User: The target is a four helix bundle protein from Sphingobacteriaceae.

Target sequence: MRDFKKLEVWKKSHELNLFVYSNLLPKFPLSEHQDLLSQTKKAAFAISSNIVKGCGKFREVDFALYLEAALGAVYELEFCCLLSSDLAYFNSDEQLKTTQLLDEVKAMLIGIIRKINNKRSAGDKRFSLTGL

Starting antibody Fv, numbered sequentially along each chain: VH: QVQLTESGPGLVAPSQSLSITCTVSGFSLTGAAVHWVRQPPGKGLEWLVVIWSQGLTNYNSALKSRLSISKDNSKSQVFLKMNSLQTDDTAMYYCARIGRENYWGQGTTLTVSS VL: DIELTQSPATLSVTPGDSVSLSCRASQSVKDDLHWYQQKSHESPRLLIKYATQLESGIPSRFSGSGSGTDFTLSINSVETEDFGMYFCQQLSQLPYTFGGGTKLEIK

Modelled complex:
């Protein structure tokens, strides 16, 4: 049982979400509101949402599965931001800040997942999907 | 502080090749696309090509057989080549970021003349 | 390719007049249309992005309207520095074509 508000990875993901919602979403043209804006918003939200859901799990292996889902959402947000940067929706400072926050969350998630996997329960076989 | 600067040969004979360089500053080529646009004297603007941040390219189909674009991310340089030059390739050549963030170089003139 | 037709080709006005420039697309470009000003021997200057959004540092006498296929650039009370060429560009699909331009000149 975990309080998600005490996790550094959640705190950083919340900072990322505040930046996305406040600084990036307003930059999309109307033609993207049902498309790239929507995808970006959903990916950002899913990062924090999956960390929070994982905190409700009793088993560390189940926590790790939700952290892997959060990591998948980090990659999806990275893709959305790369595409947005190519279409020049964001300026250089916005791109730099987003990359910085994404990389910090990514590193924290990878670190926690690897730590859990290295300390696996006795006799439990690890999923090949976590080959990070 | 974003700047794009074109440099090229100025005068080229027909049937020869153009090579022009766009040098950028204030942003990284790994996180932005660069476009090329030309303008014949006294005429309109023609979009030529884009190179995307990760190296994919899209060409104006009318010119695709004669154009190639490449870049060196570490040097912050984008290279445009055009083969088999004709007199109607005489134009100002611009490199640009095009979108919500919009920045143009000052252009470089190419004259194709014997 | 999406063709952009600008009209009129030339517009002769006196400073202080209000004017409208037209750009028509051969198929819908949604709101993915930019307006540029170009003065002699200069690179294009963005005025309006995404049909209606005024670029930072552009005077408020410029405005854009329209969506889909019909777009208008309006200049309320033309000033002497406004004379020059005006181009529209669509960003809806490759190639990112330009209109043929409208020359705004002093009467």
């Amino acid at each position: 049982m975990r309080d998600f508000k005490k996790l550094e990875v959640w705190k950083k993901s919340h900072e990322l979400n505040l930046f996305v919602y406040s600084n990036l979403l307003p930059k999309f043209p109307l033609s993207e509101h049902q498309d790239l804006l929507s995808q970006t918003k959903k990916a950002a939200f899913a990062i924090s949402s999956n960390i929070v859901k994982g905190c409700g799990k009793f088993r560390e292996v189940d926590f790790a599965l939700y952290l892997e889902a959060a990591l998948g959402a980090v990659y999806e947000l990275e893709f959305c931001c790369l595409l947005s940067s190519d279409l020049a929706y964001f300026n250089s400072d916005e791109q730099l800040k987003t990359t910085q926050l994404l990389d910090e969350v990514k590193a924290m998630l990878i670190g926690i997942i690897r730590k859990i996997n290295n300390k696996r329960s006795a006799g439990d076989k690890r999923f090949s999907l976590t080959g990070l | 502080q974003v700047q794009l600067t074109e440099s090229g040969p100025g005068l080229v004979a027909p049937s020869q090749s153009l090579s022009i360089t766009c040098t950028v500053s204030g942003f990284s080529l790994t996180g932005a696309a660069v476009h090329w646009v030309r303008q014949p004297p006294g005429k309109g603007l023609e979009w030529l090509v884009v190179i995307w941040s990760q190296g994919l390219t899209n060409y104006n189909s009318a010119l695709k057989s004669r154009l190639s674009i490449s870049k060196d991310n570490s040097k912050s340089q984008v290279f445009l080549k055009m083969n088999s030059l004709q007199t109607d390739d005489t134009a100002m050549y611009y490199c640009a970021r095009i979108g919500r963030e919009n920045y143009w170089g000052q252009g470089t003139t190419l004259t194709v003349s014997s | 390719d999406i063709e952009l037709t600008q009209s009129p080709a030339t517009l002769s006005v006196t400073p202080g007049d209000s004017v409208s420039l037209s750009c028509r697309a051969s198929q819908s470009v949604k709101d993915d249309l930019h307006w540029y000003q170009q003065k002699s021997h200069e690179s294009p200057r963005l005025l309006i992005k995404y049909a209606t959004q005024l670029e930072s540092g552009i005077p408020s006498r410029f405005s854009g309207s329209g969506s889909g296929t019909d777009f208008t650039l309006s200049i309320n009370s033309v000033e002497t520095e406004d004379f020059g060429m005006y181009f529209c560009q669509q960003l809806s699909q490759l190639p990112y074509t330009f209109g043929g331009g409208t020359k705004l000149e002093i009467k």

The structures and outcomes here all come from prediction, and none is measured.

The first round tries heavy-chain A32R. What does it do?

Model: Heavy-chain Ala32, in CDR-H1, only grazes the target's Ser85 and Asp86. The swap is a predicted loss, so the starting design remains the running best. Arginine hydrogen-bonds to the target's Ser85 and the backbone of Phe90, so the contacts alone don't explain the result. Confining a long, charged side chain may cost more than those bonds return.

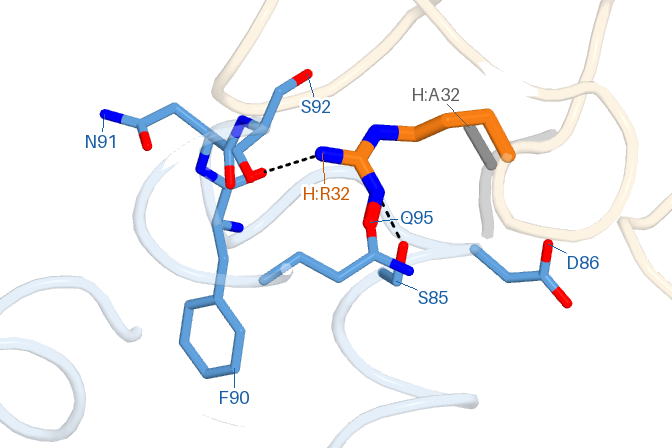
Heavy-chain A32R near the target's Ser85, Asp86 and Phe90, with the old side chain gray, the new one orange and target residues blue. Dashes in these pictures mark polar contacts in a single prediction; the discussion ignores those that don't recur across predictions.

User: What about heavy-chain R100P?

Model: Heavy-chain Arg100, in CDR-H3, lies against the target's Lys27 and Tyr89, and its backbone hydrogen-bonds to that of Ala88. Predicted affinity falls sharply, and the variant cannot be placed reliably on the target. Proline lacks both arginine's reach and a backbone NH, and it restricts the loop's shape, any of which could disrupt this pairing.

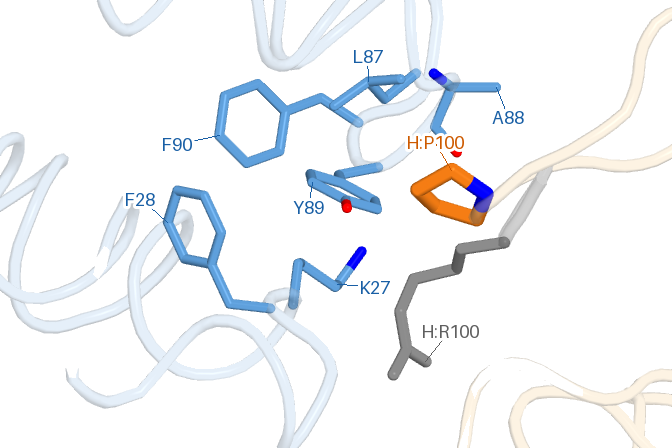
Heavy-chain R100P, overlaid on the earlier pose, near the target's Lys27, Ala88 and Tyr89.

User: How does heavy-chain W52D fare?

Model: Heavy-chain Trp52, in CDR-H2, rests against the target's Asp86 and Leu87. Replacing it with aspartate is expected to reduce affinity greatly. No dependable binding arrangement emerges, probably because a broad aromatic surface disappears and a negative charge arrives beside the target's own Asp86.

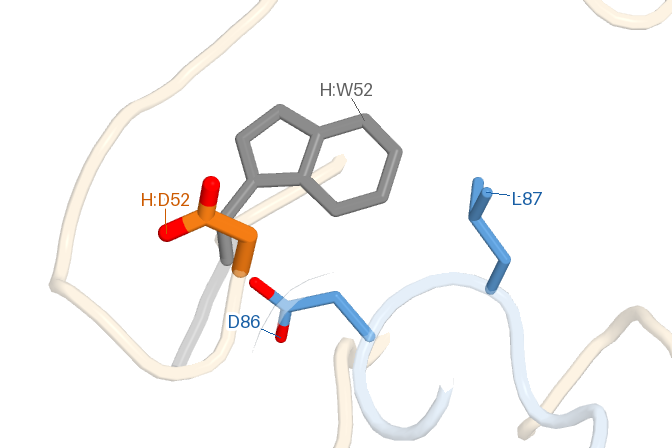
Heavy-chain W52D, overlaid on the earlier pose, beside the target's Asp86 and Leu87.

User: And heavy-chain A33V?

Model: Heavy-chain Ala33 sits against the target's Asp86 and hydrogen-bonds to it through the backbone. Valine is predicted to be very harmful. The model finds no convincing placement for the antibody, which suggests that this close approach leaves little room for a larger side chain.

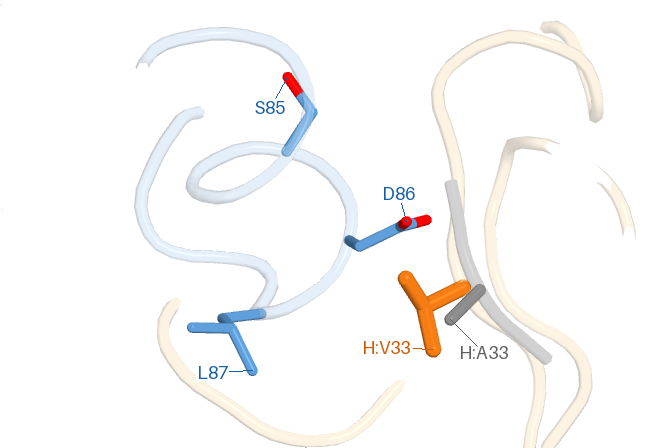
Heavy-chain A33V, overlaid on the earlier pose, by the target's Ser85, Asp86 and Leu87.

User: What happens with heavy-chain R97T?

Model: Heavy-chain Arg97, at the base of CDR-H3, lightly brushes the target's Ser85, Ala88, Phe90 and Ser92. The result is a large predicted loss, with the antibody's position left uncertain. Such faint contacts hardly account for that. Arginine here often supports the shape of CDR-H3, a job a short threonine may be unable to do.

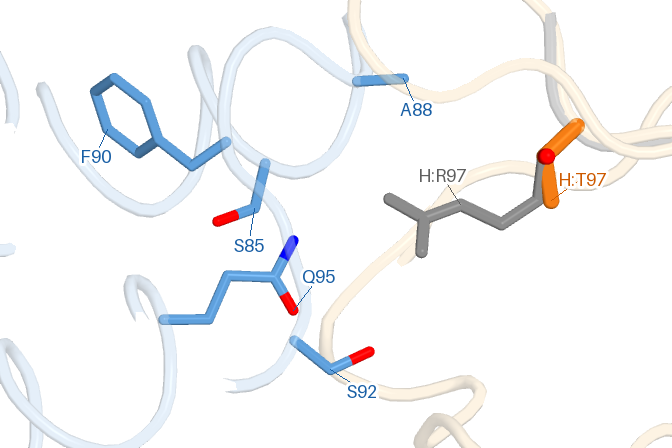
Heavy-chain R97T, overlaid on the earlier pose, near the target's Ser85, Ala88, Phe90 and Ser92.

User: The next round is heavy-chain S53K.

Model: Heavy-chain Ser53 hydrogen-bonds to the target's Asp86 through both its backbone and its side chain. With lysine, predicted affinity falls steeply, and no trustworthy complex forms in the model. Although lysine complements the aspartate's charge, it is probably too long to reproduce the close bonding of a small hydroxyl side chain.

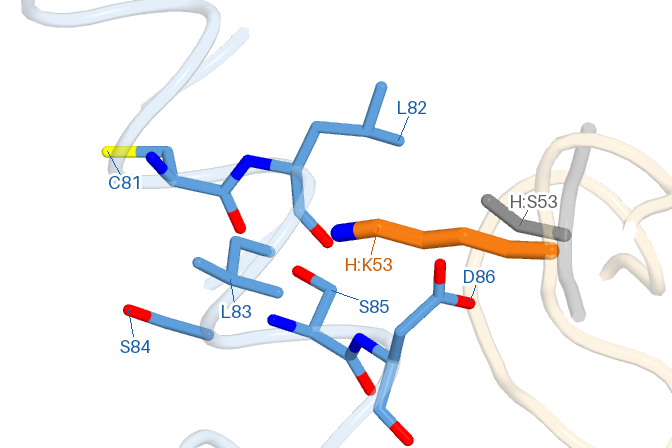
Heavy-chain S53K, overlaid on the earlier pose, near the target's Leu82, Ser85 and Asp86.

User: What does light-chain D32H do?

Model: Light-chain Asp32, in CDR-L1, hydrogen-bonds to the target's Ser31. This swap is a predicted gain and becomes the running best. Histidine keeps that bond, adds one to the target's Tyr89 and leans on Pro29. Meanwhile, light-chain Asp31 shifts its packing from the target's Leu30 to Ser31, and heavy-chain Glu101 settles against the target's Ala88. The ring likely helps by offering both polar atoms and a flat surface, and removing a negative charge near the target's Glu32 may contribute.

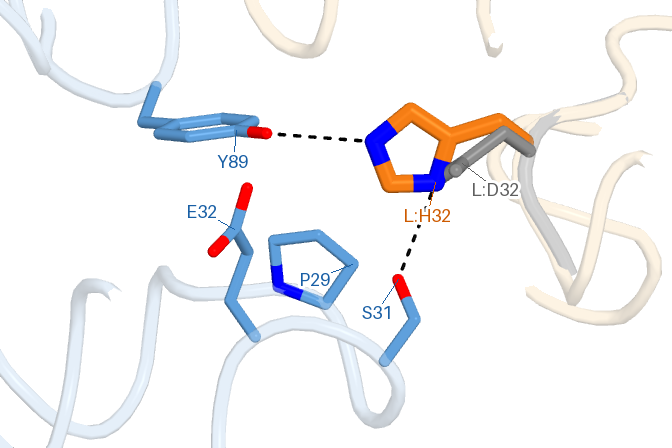
Light-chain D32H among the target's Pro29, Ser31, Glu32 and Tyr89.

User: With that carried forward, what about light-chain D31S?

Model: Light-chain Asp31 hydrogen-bonds to the backbone of the target's Leu30 and Ser31, and also touches and bonds to the Ser31 side chain. Serine is expected to reduce affinity. It makes no lasting contact with the target, and light-chain His32 loses its bond to the target's Tyr89. The carboxylate seems to anchor the loop in a way the shorter serine cannot, holding its neighbor in position too.

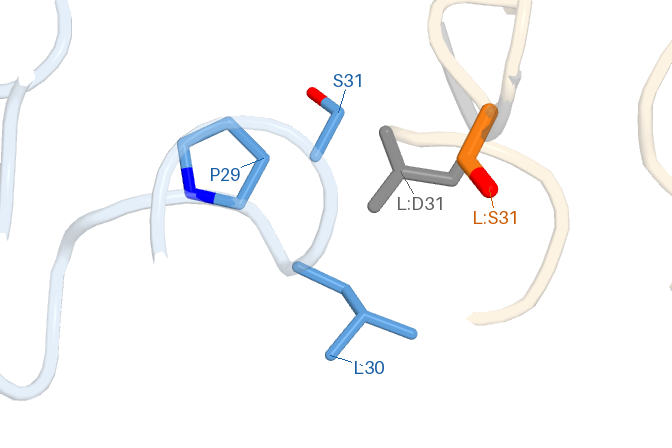
Light-chain D31S beside the target's Pro29, Leu30 and Ser31.

User: How does heavy-chain W52D do on the present running best?

Model: In this design, heavy-chain Trp52 lies against the target's Asp86. The swap is again predicted to be very harmful, and again the docking is unreliable. Light-chain His32 apparently cannot make up for losing the ring and putting like charges together.

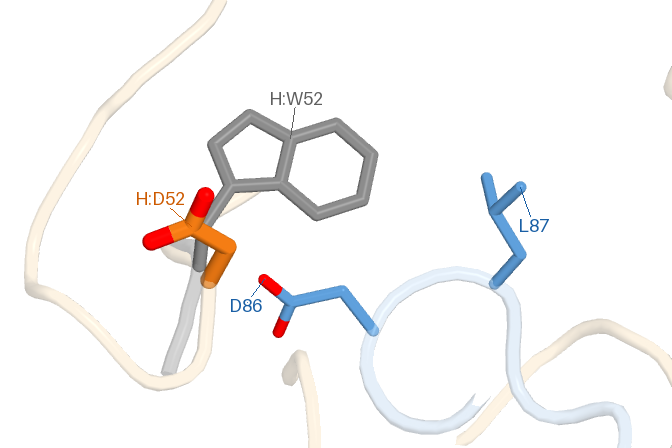
Heavy-chain W52D, overlaid on the running best's pose, next to the target's Asp86 and Leu87.

User: What about heavy-chain R97H?

Model: Heavy-chain Arg97 here has only glancing contact with the target's Ser85, Ala88 and Phe90. Predicted affinity falls, though less severely than with threonine in the earlier design. Histidine nestles against the target's Ala88. Its bulk may fill part of the space, but neither replacement has arginine's length or dependable positive charge, which could matter for supporting the loop.

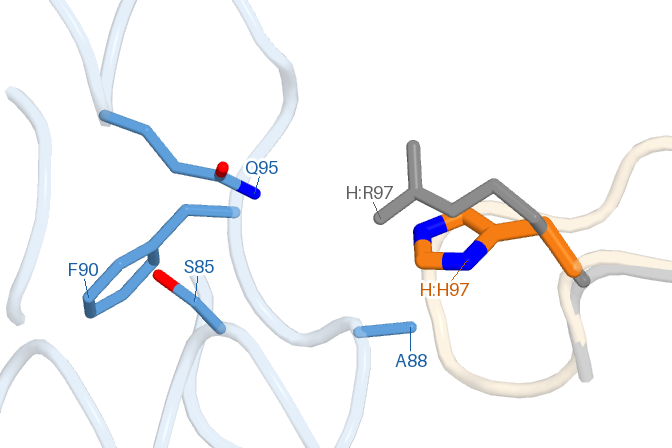
Heavy-chain R97H near the target's Ser85, Ala88 and Phe90.

User: And light-chain Y50R?

Model: Light-chain Tyr50, in CDR-L2, presses against the target's Pro29 and Tyr89. Arginine brings a large predicted loss and leaves the binding arrangement unresolved. Those two target rings probably suit an aromatic partner better than a flexible, charged one, especially with the target's Lys27 nearby.

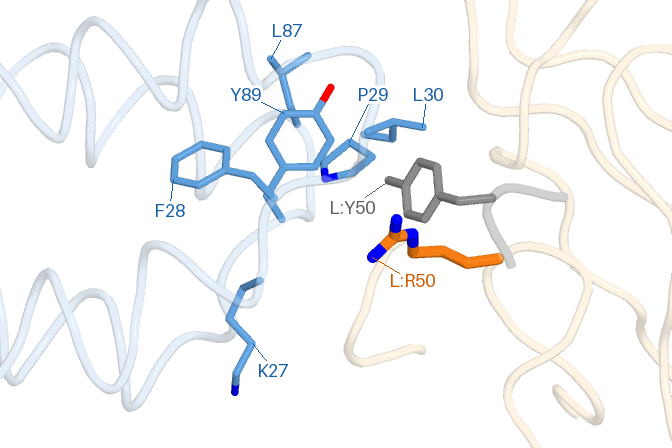
Light-chain Y50R near the target's Lys27, Pro29 and Tyr89.

User: What comes of heavy-chain I98S?

Model: Heavy-chain Ile98, in CDR-H3, just skims the target's Leu87 and Ala88. The swap is expected to reduce affinity greatly. Serine still grazes Ala88, but contacts shift elsewhere. Heavy-chain Arg100 loses its backbone bond to the target's Ala88 and its packing with Tyr89, and heavy-chain Gly26 loses a bond to the target's Ser92. New bonds form from heavy-chain Gly31 to the target's Ser85 and from light-chain Tyr50 to the backbone of the target's Leu87, but evidently don't compensate. Isoleucine's hydrophobic bulk likely braces CDR-H3.

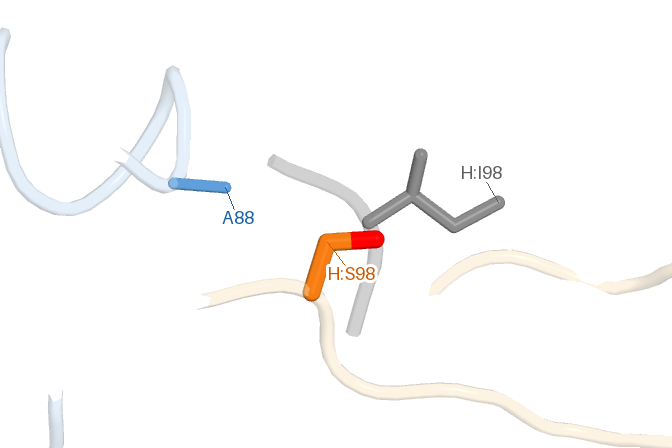
Heavy-chain I98S near the target's Ala88, with the old binder overlaid on the new pose.

User: What does heavy-chain E101V do?

Model: Heavy-chain Glu101 forms a backbone-to-backbone hydrogen bond with the target's Ala88 and touches Ala88, Phe90 and Asn91. Predicted affinity rises, making this the running best. Valine keeps the backbone bond and the contacts with Ala88 and Asn91, though not Phe90. Heavy-chain Arg100 gains a salt bridge with the target's Glu94 and a bond to the backbone of Tyr89, while heavy-chain Gly26 loses its bond to the target's Ser92. Removing the neighboring negative charge plausibly frees the arginine to pair with the target.

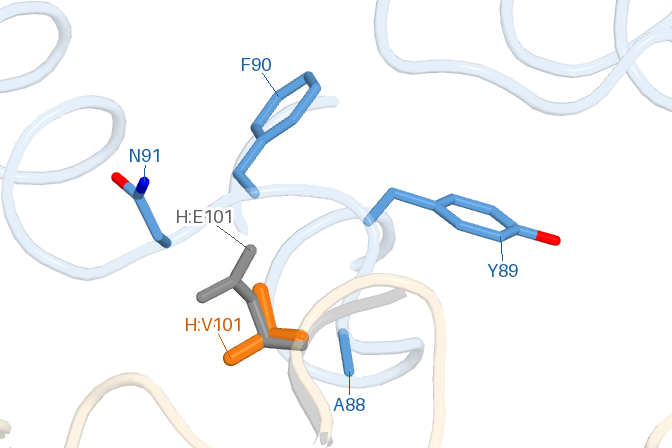
Heavy-chain E101V beside the target's Ala88, Tyr89, Phe90 and Asn91.

User: Building on that, what about heavy-chain A33R?

Model: Heavy-chain Ala33 still sits against the target's Asp86. Arginine is predicted to be very harmful. It contacts the target's Asp86 and Leu87, hydrogen-bonds to the backbone of both, and bonds to Asp86 through its own backbone, so the contacts don't explain the loss. Taken with valine, it suggests that extra bulk here strains the fit.

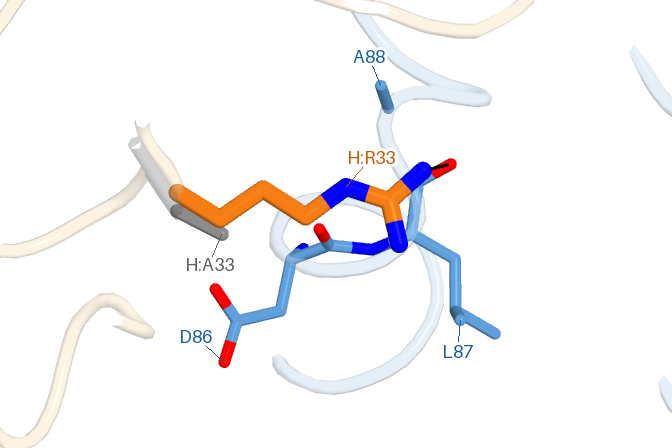
Heavy-chain A33R near the target's Asp86, Leu87 and Ala88.

User: Which design is best overall, and what does this target want from a binder?

Model: The best carries light-chain D32H and heavy-chain E101V. It shows a large predicted gain over the start, and its interface is modelled with confidence.

Final sequence: VH: QVQLTESGPGLVAPSQSLSITCTVSGFSLTGAAVHWVRQPPGKGLEWLVVIWSQGLTNYNSALKSRLSISKDNSKSQVFLKMNSLQTDDTAMYYCARIGRVNYWGQGTTLTVSS VL: DIELTQSPATLSVTPGDSVSLSCRASQSVKDHLHWYQQKSHESPRLLIKYATQLESGIPSRFSGSGSGTDFTLSINSVETEDFGMYFCQQLSQLPYTFGGGTKLEIK

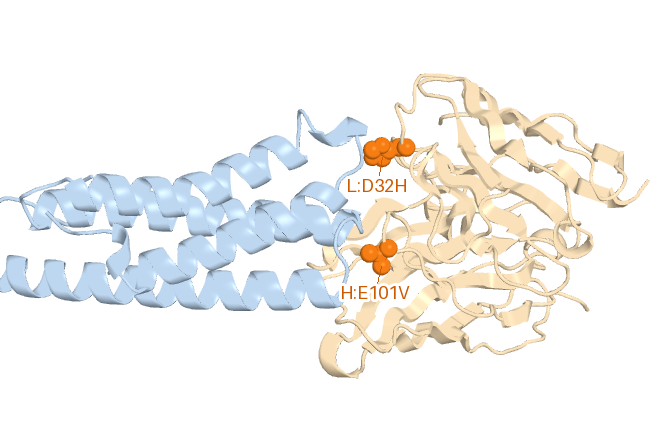
The whole final complex, with the target pale blue, the binder pale orange and the side chains that differ from the start as orange spheres.

The predictions favor a close fit around the target's Asp86 and Leu87, with a small alanine at heavy-chain 33, a short hydrogen-bonding serine at 53 and a broad tryptophan at 52. Along the target's Ala88 to Asn91, they favor backbone pairing with CDR-H3, where heavy-chain Arg100 also reaches the target's Glu94 and uncharged Val101 sits beside it. Heavy-chain Arg97 and Ile98 are worth keeping, probably as loop supports.

Around the target's Pro29, Ser31 and Tyr89, the predictions favor an aromatic ring at light-chain 50, a hydrogen-bonding ring at 32 and an aspartate at 31.

They argue against long, positive side chains at heavy-chain 32, 33 and 53, even valine's bulk at 33, proline at 100, and trading either heavy-chain Trp52 or light-chain Tyr50 for a charged residue. Added hydrogen bonds alone do not guarantee a predicted gain.